# Redesigning a Three-Helix Minibinder Against an Hpt Domain, Edit by Edit

## The target and the starting design

Our target was an Hpt domain-containing protein from Chitinophagaceae. Hpt domains are best known for carrying phosphoryl groups on a histidine in bacterial signalling relays.

Target sequence: MKNLNTHTPPFIVAPARELYDLSMLEEMDDAEYLHEMLAILLREAPKDLKEMKEALLVGNIDLVCQKAHKLKSSAGIIQAEKLVTIVDDIEVMGKNGATFNQLLCFIDNAALEYSCIEKALKIHLPELK

The binder was a 91-residue minibinder.

Starting design: MEEELSEEEQEEAVRYLKRRLTEIKEMITRYPNDEDILKDLMKEMDDIRKKMQKLDEESRDRLISLFLEVLYKLLKARPNVRKALRRRRRR

A model of the two together, with the target as the first chain:
């Protein structure tokens, strides 16, 4: 067990990649609207990812694509470009007859990326007040 | 006087709000660089959001996907502001 609880020097905190960017939402100049959109994302994205995987397990590829399309919009609003790319690929692959294993891999990658975004958002929410 | 929207009234509201969202999407496509129009469409989106909040959860769920799609398209259509912000990042 490491007693220091940290893998990075204390004076270097910024993530190596941009997980999201709230500037599009901030253009609305309405903090309540921004917080509502983030709350919707945090509620809907986990459901969309779960439903995508369940839909894939039963062979409902149309529903996989529908949920990927919805998640793409949510991710796009916060400029989460890596997540946008992954879910866009899911939608395209689903329409082009990708295999079960190909789609499952991308759905799992989307869930991992979302998890990183969620953690980062929860850190930044108090700072945006 | 708690007047809940009937199932028929919920269904009518969903159809109406879908039509408004579709029209906004078409307006964004037609006028992607008109700042005054895009600002008016943002106000329309806020009005639609508030109306959706008055619907039951099932009806809101039928609209949320289209709402998010149109909102993303609208926010993305402000390219002059986004271009200016990207240029200023160098400072």
């Amino acid at each position: 067990m490491k007693n220091l609880n940290t893998h990075t020097p204390p004076f270097i905190v910024a993530p190596a990649r941009e997980l999201y960017d709230l500037s599009m939402l901030e253009e609305m100049d309405d903090a309540e609207y921004l917080h509502e959109m983030l709350a919707i994302l945090l509620r809907e994205a986990p459901k969309d990812l779960k439903e995508m995987k369940e839909a894939l397990l039963v062979g409902n590829i149309d529903l996989v694509c529908q949920k990927a399309h919805k998640l793409k919009s949510s991710a796009g609003i916060i400029q989460a470009e890596k997540l946008v790319t992954i879910v866009d690929d899911i939608e395209v692959m689903g329409k082009n007859g990708a295999t079960f294993n190909q789609l499952l891999c991308f759905i799992d990658n989307a869930a991992l990326e979302y998890s990183c975004i969620e953690k980062a958002l929860k850190i930044h929410l108090p700072e945006l007040k | 006087m708690e007047e809940e929207l009937s199932e028929e009234e919920q269904e009518e509201a969903v159809r109406y709000l879908k039509r408004r969202l579709t029209e906004i999407k078409e307006m964004i496509t037609r006028y992607p660089n008109d700042e005054d129009i895009l600002k008016d469409l943002m106000k329309e989106m806020d009005d639609i959001r508030k109306k959706m909040q008055k619907l039951d959860e099932e009806s809101r769920d039928r609209l949320i996907s289209l709402f998010l799609e149109v909102l993303y398209k609208l926010l993305k259509a402000r390219p002059n502001v986004r271009k200016a912000l990207r240029r200023r990042r160098r400072r």

Every structure and every binding outcome in this talk was computed, not measured at the bench. Whether any of these designs really binds is unknown.

In the modelled complex, the second and third helices of the binder lay against helices of the target. Third-helix residues Ile64, Phe67, Leu71, Tyr72 and Leu75 formed a largely greasy strip, meeting target residues Ile40, Met37, Ile77, Gly76 and Met24. On the second helix, Met42 touched target Met28, while Arg49 and Gln53 reached target Glu36. Further along helix three, Arg78 paired with target Glu27. Binder Asp46 and Asp61 sat near the like-charged target residues Asp30 and Glu44.

Each round took the best design so far, the incumbent, and changed two residues.

## Round 1: R49E/L71D

When R49E/L71D was introduced, the complex with the target was predicted to be far weaker. The incumbent stayed.

In the incumbent, binder Arg49 lay along target Tyr33, Glu36 and Met37 and formed a salt bridge with Glu36. Binder Leu71 sat against target Met37 and Ile77. The model could not place the variant reliably, so we had no new contacts to read. A likely reason is charge: glutamate at 49 would face a target glutamate, and aspartate at 71 would put a charge among greasy side chains. The two effects could not be separated.

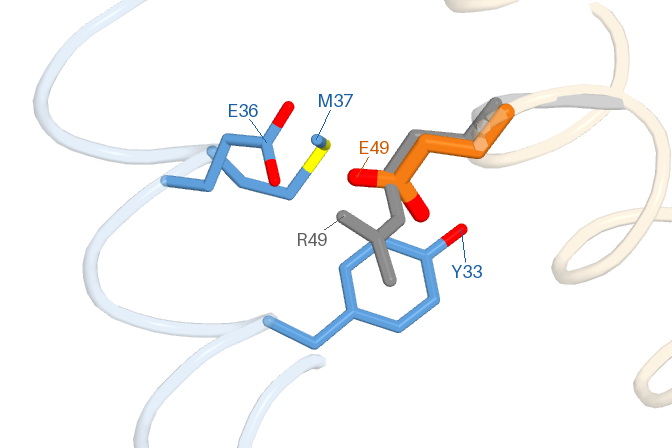
Close-up of R49E laid onto the earlier design's pose, with the old side chain in gray, the new one in orange, and target residues Tyr33, Glu36 and Met37 in blue. Dashes in these pictures mark polar contacts in a single prediction; the text goes by what most predictions agree on, which may be fewer bonds.

## Round 2: L68I/Y72R

Per the model, L68I/Y72R probably lowered affinity for the target. The starting design remained the incumbent.

Both positions are on helix three. Leu68 had only grazed the target, and Ile68 settled against target Ser73 and Ser74. Tyr72 had covered target Ser73, Gly76 and Ile77, and Arg72 covered the same three. The contact count, then, did not explain the loss. Perhaps a charged side chain suited the greasy Ile77 less well than an aromatic ring did, though L68I may have contributed.

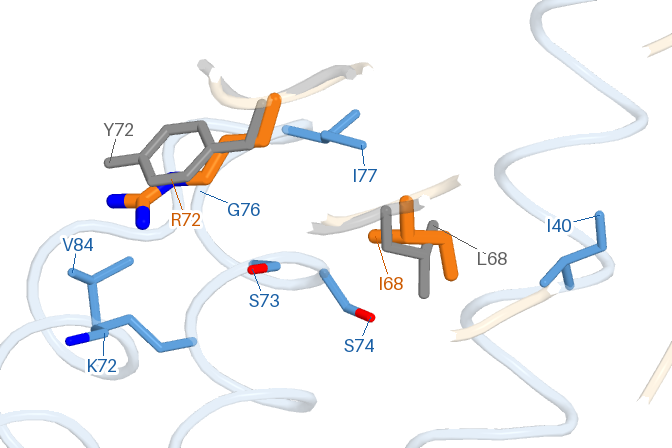
Close-up of Y72R and L68I, with target residues Ile40, Lys72, Ser73, Ser74, Gly76, Ile77 and Val84.

## Round 3: Y72L/P79K

Mutant: Y72L/P79K; predicted classification: affinity-enhancing. The pair was carried forward as the new incumbent.

Leu72 kept the contacts Tyr72 had made with target Ser73, Gly76 and Ile77, using a smaller, fully nonpolar side chain. One helical stretch further on, Pro79 had made no steady contact. Lys79 lay against target Met24 and hydrogen-bonded to target Gln79, which happens to share its number. Elsewhere, binder Asp61 gained a salt bridge with target Lys47, and Ile64 touched target Glu44. The new lysine contacts probably helped, but the round did not divide the credit.

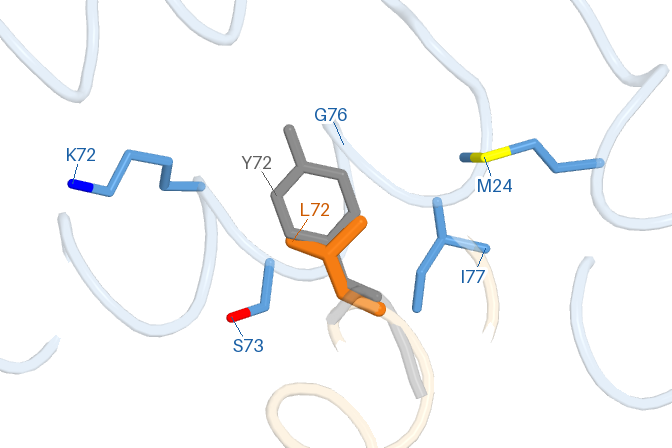
Close-up of Y72L, with target residues Met24, Lys72, Ser73, Gly76 and Ile77.

## Round 4: D46W/L75V

The effect of D46W/L75V on binding, judged against the incumbent, was predicted to be neutral. The incumbent stayed.

On helix two, Asp46 had barely met target Tyr33. Trp46 spread over target Glu32, Tyr33 and Glu36. On helix three, Val75 kept Leu75's contacts with target Met24 and Ile77. The large aromatic gained surface, but other contacts went: Arg49 left Tyr33, Ser65 left Lys70, and Leu71 left Met37. Those losses may have offset the gain.

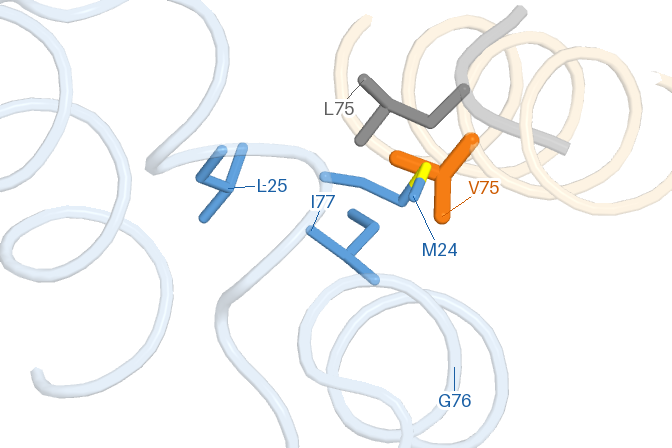
Close-up of L75V, with target residues Met24, Leu25, Gly76 and Ile77.

## Round 5: L68M/R82Q

With L68M/R82Q in place, binding to the target was predicted to be about the same as for the incumbent, which we kept.

Leu68 now rested on target Ile77. Met68, longer and still nonpolar, also reached target Met37 and Ser74. Near the end of helix three, Arg82 had paired with target Glu27, and the uncharged Gln82 could only brush against it. More greasy contact on one side and a lost salt bridge on the other may have balanced out.

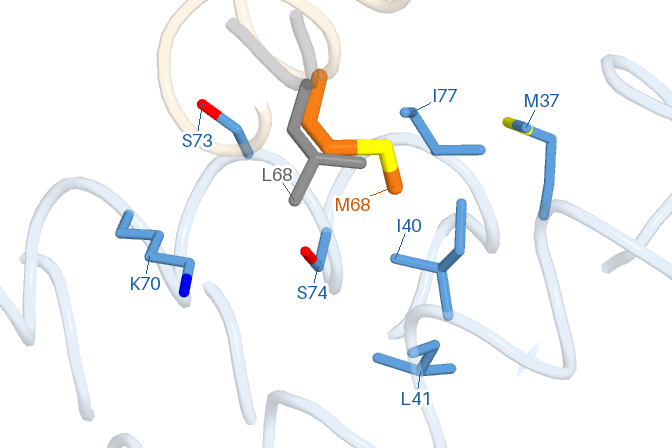
Close-up of L68M, with target residues Met37, Ile40, Leu41, Lys70, Ser73, Ser74 and Ile77.

## Round 6: M45W/L71M

M45W/L71M, applied to this binder, was predicted to yield a binder of the target equivalent to the incumbent. Nothing was carried forward.

Met45, on helix two, had scarcely met target Tyr33, whereas Trp45 covered both Tyr33 and Met37. Met71 kept Leu71's contacts with target Met37 and Ile77 and added Tyr33. Both new side chains were nonpolar or aromatic and suited these neighbours, yet the extra contact brought no predicted gain. The contacts do not say why.

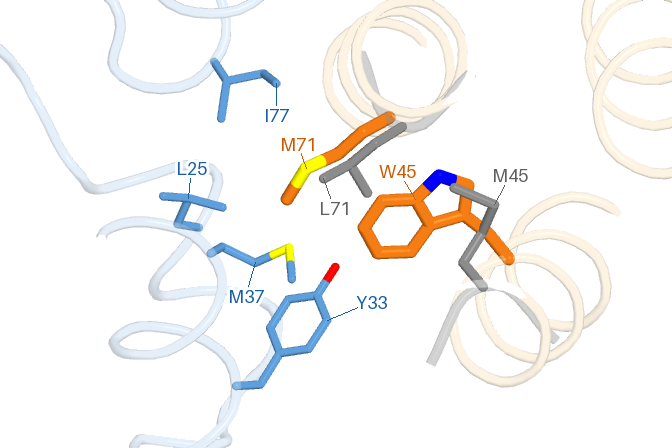
Close-up of L71M and M45W, with target residues Leu25, Tyr33, Met37 and Ile77.

## Round 7: R49M/I64V

When R49M/I64V was introduced, the complex with the target was predicted to be no different. The incumbent stayed.

Met49 gave up Arg49's salt bridge with target Glu36 but still lay along Tyr33, Glu36 and Met37, and added Ile40. Val64, one carbon shorter than Ile64, kept target Glu44 and lost Ile40. Greasy contact at 49 may have made up for the missing charge pair. Compare round 1, where an acidic residue at 49 was part of a failed pair.

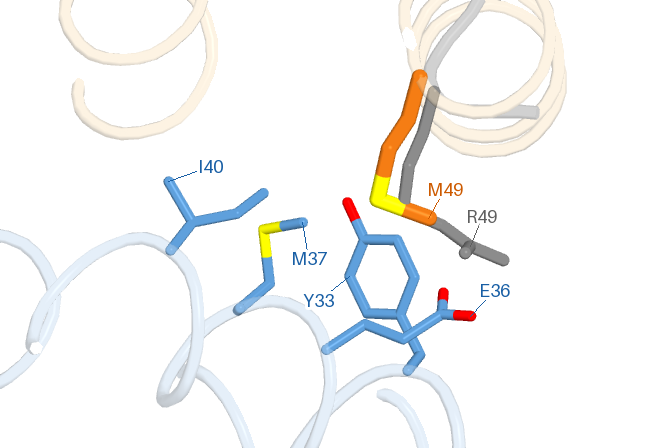
Close-up of R49M, with target residues Tyr33, Glu36, Met37 and Ile40.

## Round 8: L68F/L72I

Per the model, L68F/L72I probably lowered affinity for the target, and by a large margin. The incumbent stayed.

Phe68 touched more of the target than Leu68 had: Met37, Ile40, Ser73 and Ser74, though no longer Ile77. Ile72 kept Gly76 and Ile77 but exchanged Ser73 for Met24. Meanwhile, the salt bridge from binder Asp61 to target Lys47 disappeared, as did Ile64's contact with Glu44 and Lys79's hydrogen bond to Gln79. The bulkier ring may have disturbed its surroundings, but L72I was equally a suspect.

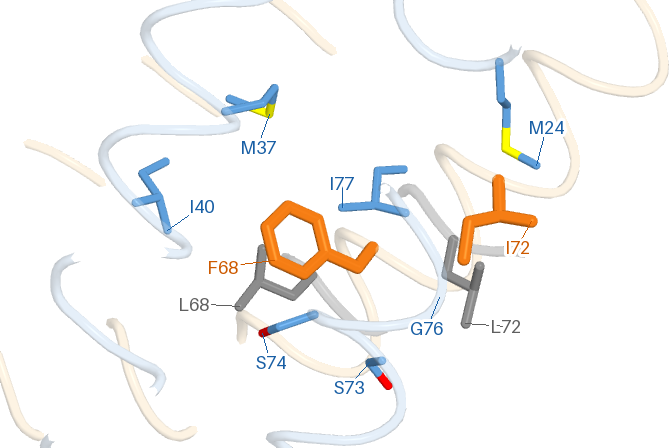
Close-up of L72I and L68F, with target residues Met24, Met37, Ile40, Ser73, Ser74, Gly76 and Ile77.

## Round 9: I64Y/R78D

Mutant: I64Y/R78D; predicted classification: strongly affinity-reducing. The incumbent stayed.

Tyr64 held Ile64's contacts with target Ile40 and Glu44 and added Lys70. Arg78 had only skimmed target Glu27 and Met28, and Asp78 made no steady contact at all. Binder Met42 lost Met28, and Lys79 lost both Met24 and Gln79. An acidic residue near target Glu27 was probably unfavourable, though the larger Tyr64 could also have played a part.

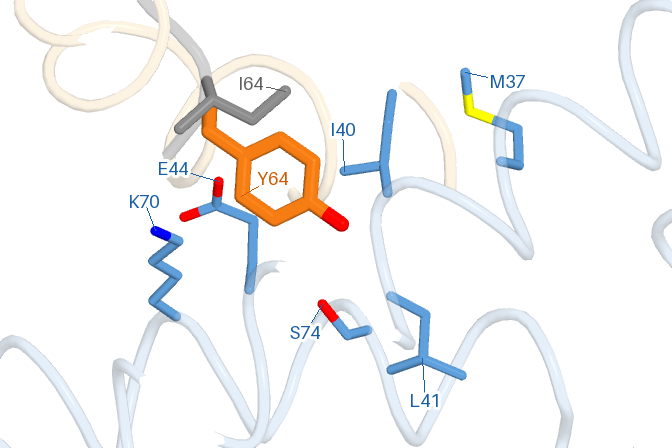
Close-up of I64Y, with target residues Met37, Ile40, Leu41, Glu44, Lys70 and Ser74.

## Round 10: L68Y/L72T

The effect of L68Y/L72T on binding, judged against the incumbent, was predicted to be a large reduction. The incumbent stayed.

Tyr68 kept target Ile77 and added Met37, Ser73 and Ser74. Thr72 lost Ser73, Gly76 and Ile77, keeping only a new contact with Met24. Binder Asp61 switched its salt bridge from target Lys47 to Lys70. Threonine is smaller and more polar than leucine, which probably made it a poor filler beside Ile77. The part played by Tyr68 stayed open.

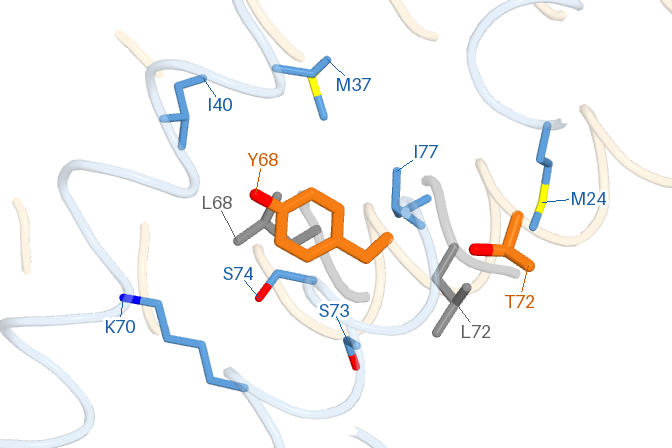
Close-up of L68Y and L72T, with target residues Met24, Met37, Ile40, Lys70, Ser73, Ser74 and Ile77.

## Round 11: L75I/R82K

With L75I/R82K in place, binding to the target was predicted to be far weaker than for the incumbent, which we kept.

On paper these were gentle edits. Ile75 kept Leu75's contacts with target Met24 and Ile77, and Lys82 kept Arg82's salt bridge with Glu27. Away from the edits, Arg49 lost its salt bridge with target Glu36, and Lys79 lost Met24. Those losses fit the direction of the result, but the contacts do not explain why such conservative changes would cause them.

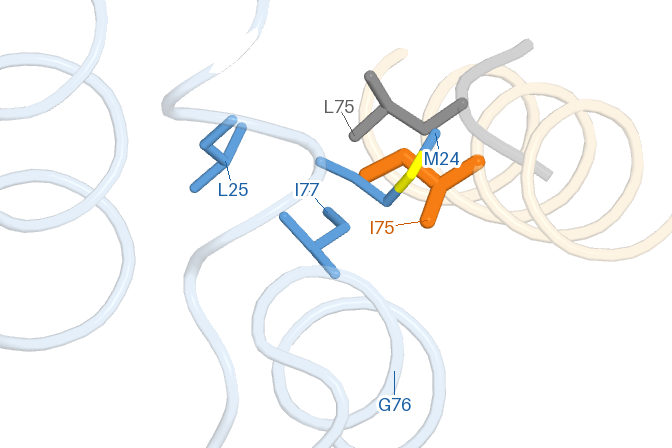
Close-up of L75I, with target residues Met24, Leu25, Gly76 and Ile77.

## Round 12: E69S/L72I

E69S/L72I, applied to this binder, was predicted to yield a much looser binder of the target. The incumbent stayed.

Glu69 had only grazed target His69 and Ser73, and Ser69 made no steady contact. Ile72 touched the same residues as Leu72: Ser73, Gly76 and Ile77. The losses lay elsewhere, with Arg49 leaving Met37, Asp61 leaving Lys47 and Ile64 leaving Glu44. L72I had now been in two heavily penalised pairs. Isoleucine matches leucine in size and greasiness but branches differently, so shape may matter here, though neither round tested it alone.

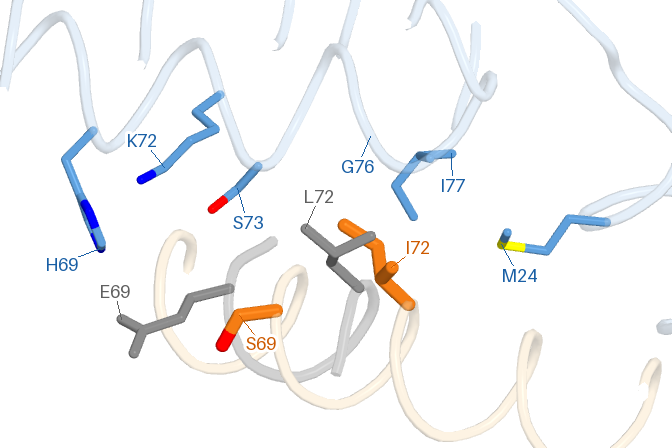
Close-up of L72I and E69S, with target residues Met24, His69, Lys72, Ser73, Gly76 and Ile77.

## Round 13: S65Y/L68N

When S65Y/L68N was introduced, the complex with the target was predicted to be far weaker. The incumbent stayed.

Ser65 had sat against target Lys70, and Leu68 against Ile77. The model gave no trustworthy placement for the variant, so its contacts could not be compared. Tyrosine is much larger than serine, and asparagine is polar where leucine is greasy. Either change could plausibly have upset the fit.

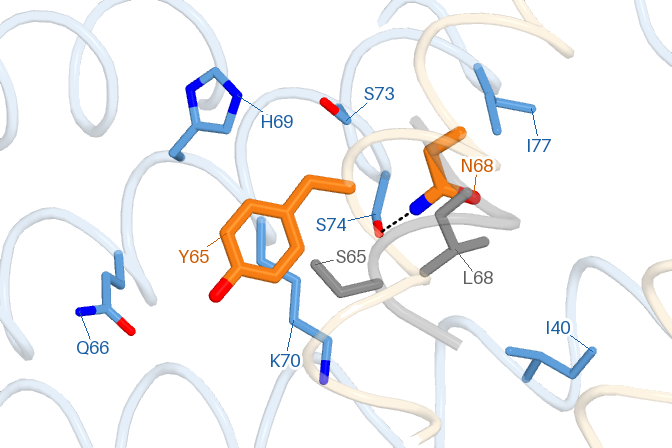
Close-up of L68N and S65Y, with target residues Ile40, Gln66, His69, Lys70, Ser73, Ser74 and Ile77.

## Round 14: D40E/Q53R

Per the model, D40E/Q53R probably boosted affinity for the target. The pair joined Y72L/P79K in the new incumbent.

Both positions are on helix two. Residue 40 made no steady contact as aspartate or as glutamate. Gln53 had hydrogen-bonded to target Glu36, while Arg53 formed salt bridges with both Glu32 and Glu36. A positive side chain facing two acidic ones is a natural reason for the gain, although D40E was not tested separately.

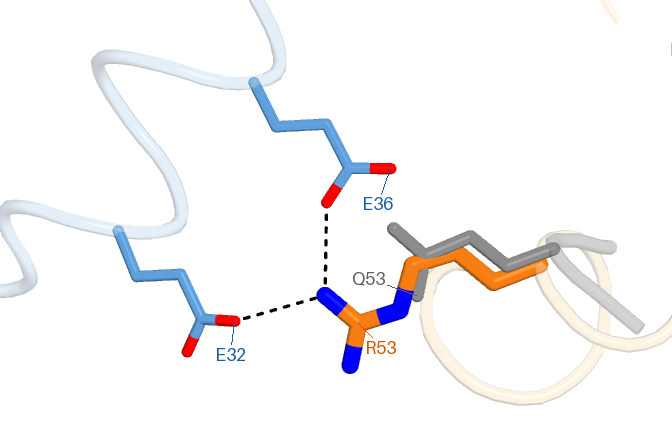
Close-up of Q53R, with target residues Glu32 and Glu36.

## Round 15: I64V/R53Q

Mutant: I64V/R53Q; predicted classification: affinity-reducing. The incumbent stayed.

R53Q undid the previous round's change at that position. Gln53 barely met target Glu36, and both salt bridges were gone. Val64 lost Ile64's contact with target Ile40 and touched Glu44 instead. I64V had appeared in a neutral pair in round 7, so the lost charge pairing was the likelier cause, without being proven.

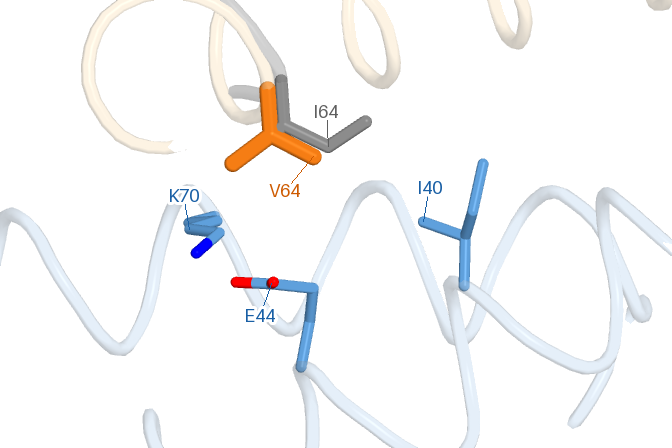
Close-up of I64V, with target residues Ile40, Glu44 and Lys70.

## Round 16: L71Q/N80K

The effect of L71Q/N80K on binding, judged against the incumbent, was predicted to be an improvement. Both edits were carried forward.

Leu71 had touched target Met37 and Ile77. Gln71 kept Ile77, gave up Met37, and hydrogen-bonded to target Tyr33. Residue 80 made no steady contact before or after. Binder Asp46 also moved out of range of the like-charged Asp30. Glutamine is polar but uncharged, so it could plausibly serve Tyr33 without the cost of a buried charge. The share owed to N80K is unknown.

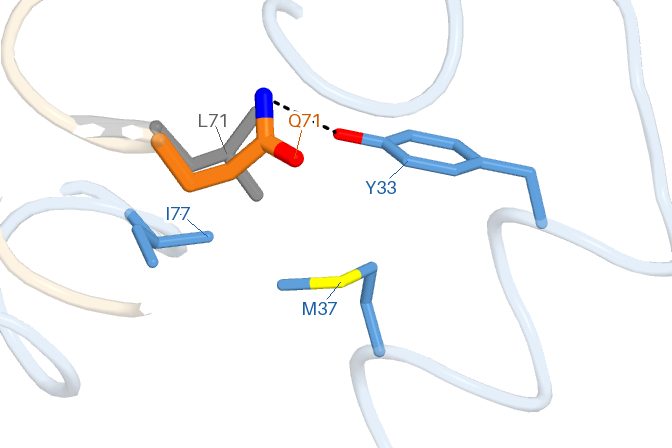
Close-up of L71Q, with target residues Tyr33, Met37 and Ile77.

## Round 17: K76I/R78H

With K76I/R78H in place, binding to the target was predicted to be about the same as for the incumbent, which we kept.

Lys76 had skimmed target Met24, and Ile76 settled against it more firmly. Arg78 had brushed Glu27 and Met28, while His78 only brushed Met28. One modest greasy gain and one weakened contact near an acidic residue may have cancelled.

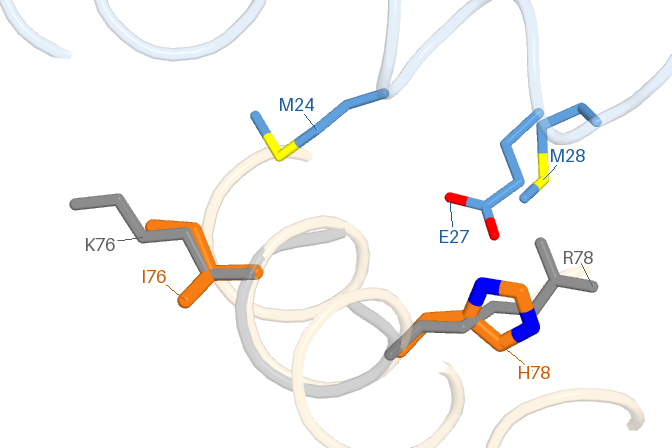
Close-up of R78H and K76I, with target residues Met24, Glu27 and Met28.

## The final design

The overall best was the design from round 16, carrying D40E, Q53R, L71Q, Y72L, P79K and N80K. It was predicted to bind far better than the starting design, with a confidently modelled interface.

Final design: MEEELSEEEQEEAVRYLKRRLTEIKEMITRYPNDEDILKELMKEMDDIRKKMRKLDEESRDRLISLFLEVQLKLLKARKKVRKALRRRRRR

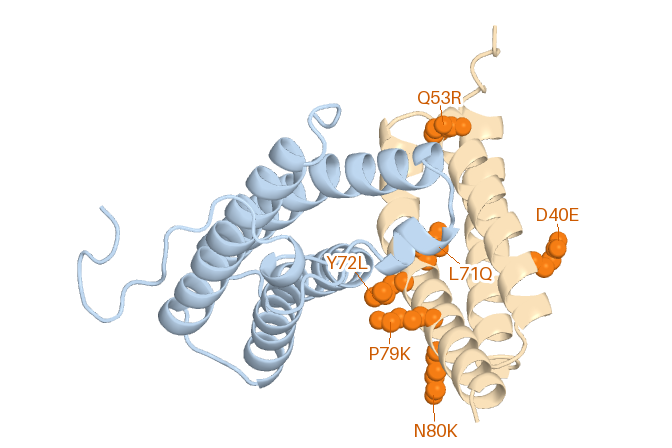
The whole final complex, with the target in pale blue, the binder in pale orange, and the side chains that differ from the start as orange spheres.

## What this target wants from a binder

The predictions favor a greasy strip on the binder's third helix, edged with positive charge. At position 72, leucine against target Ser73, Gly76 and Ile77 did best. Arginine, isoleucine and threonine there all appeared in losing pairs. Position 68 tolerated methionine, while pairs with isoleucine, phenylalanine, tyrosine or asparagine lost, always with a partner that might share the blame. Position 75 accepted valine, but isoleucine came with a heavy loss that remains unexplained. At 64, isoleucine is the safe choice: valine gave mixed results, and tyrosine arrived in a losing pair.

Position 71 sits beside both Ile77 and Tyr33. Leucine and methionine served about equally, glutamine came with a gain, and aspartate came with a collapse.

On helix two, arginine at 53 has the clearest support, facing target Glu32 and Glu36: the pair that added it gained, and the pair that removed it lost. Position 49 favors arginine or methionine, and glutamate looks risky. Lysine at 79, near target Met24 and Gln79, came with a gain.

What to avoid, on these predictions, is negative charge facing the target's glutamates or buried in the greasy strip. Extra contact is no guarantee either: the tryptophans at 45 and 46 covered more of the target, and their pairs gained nothing.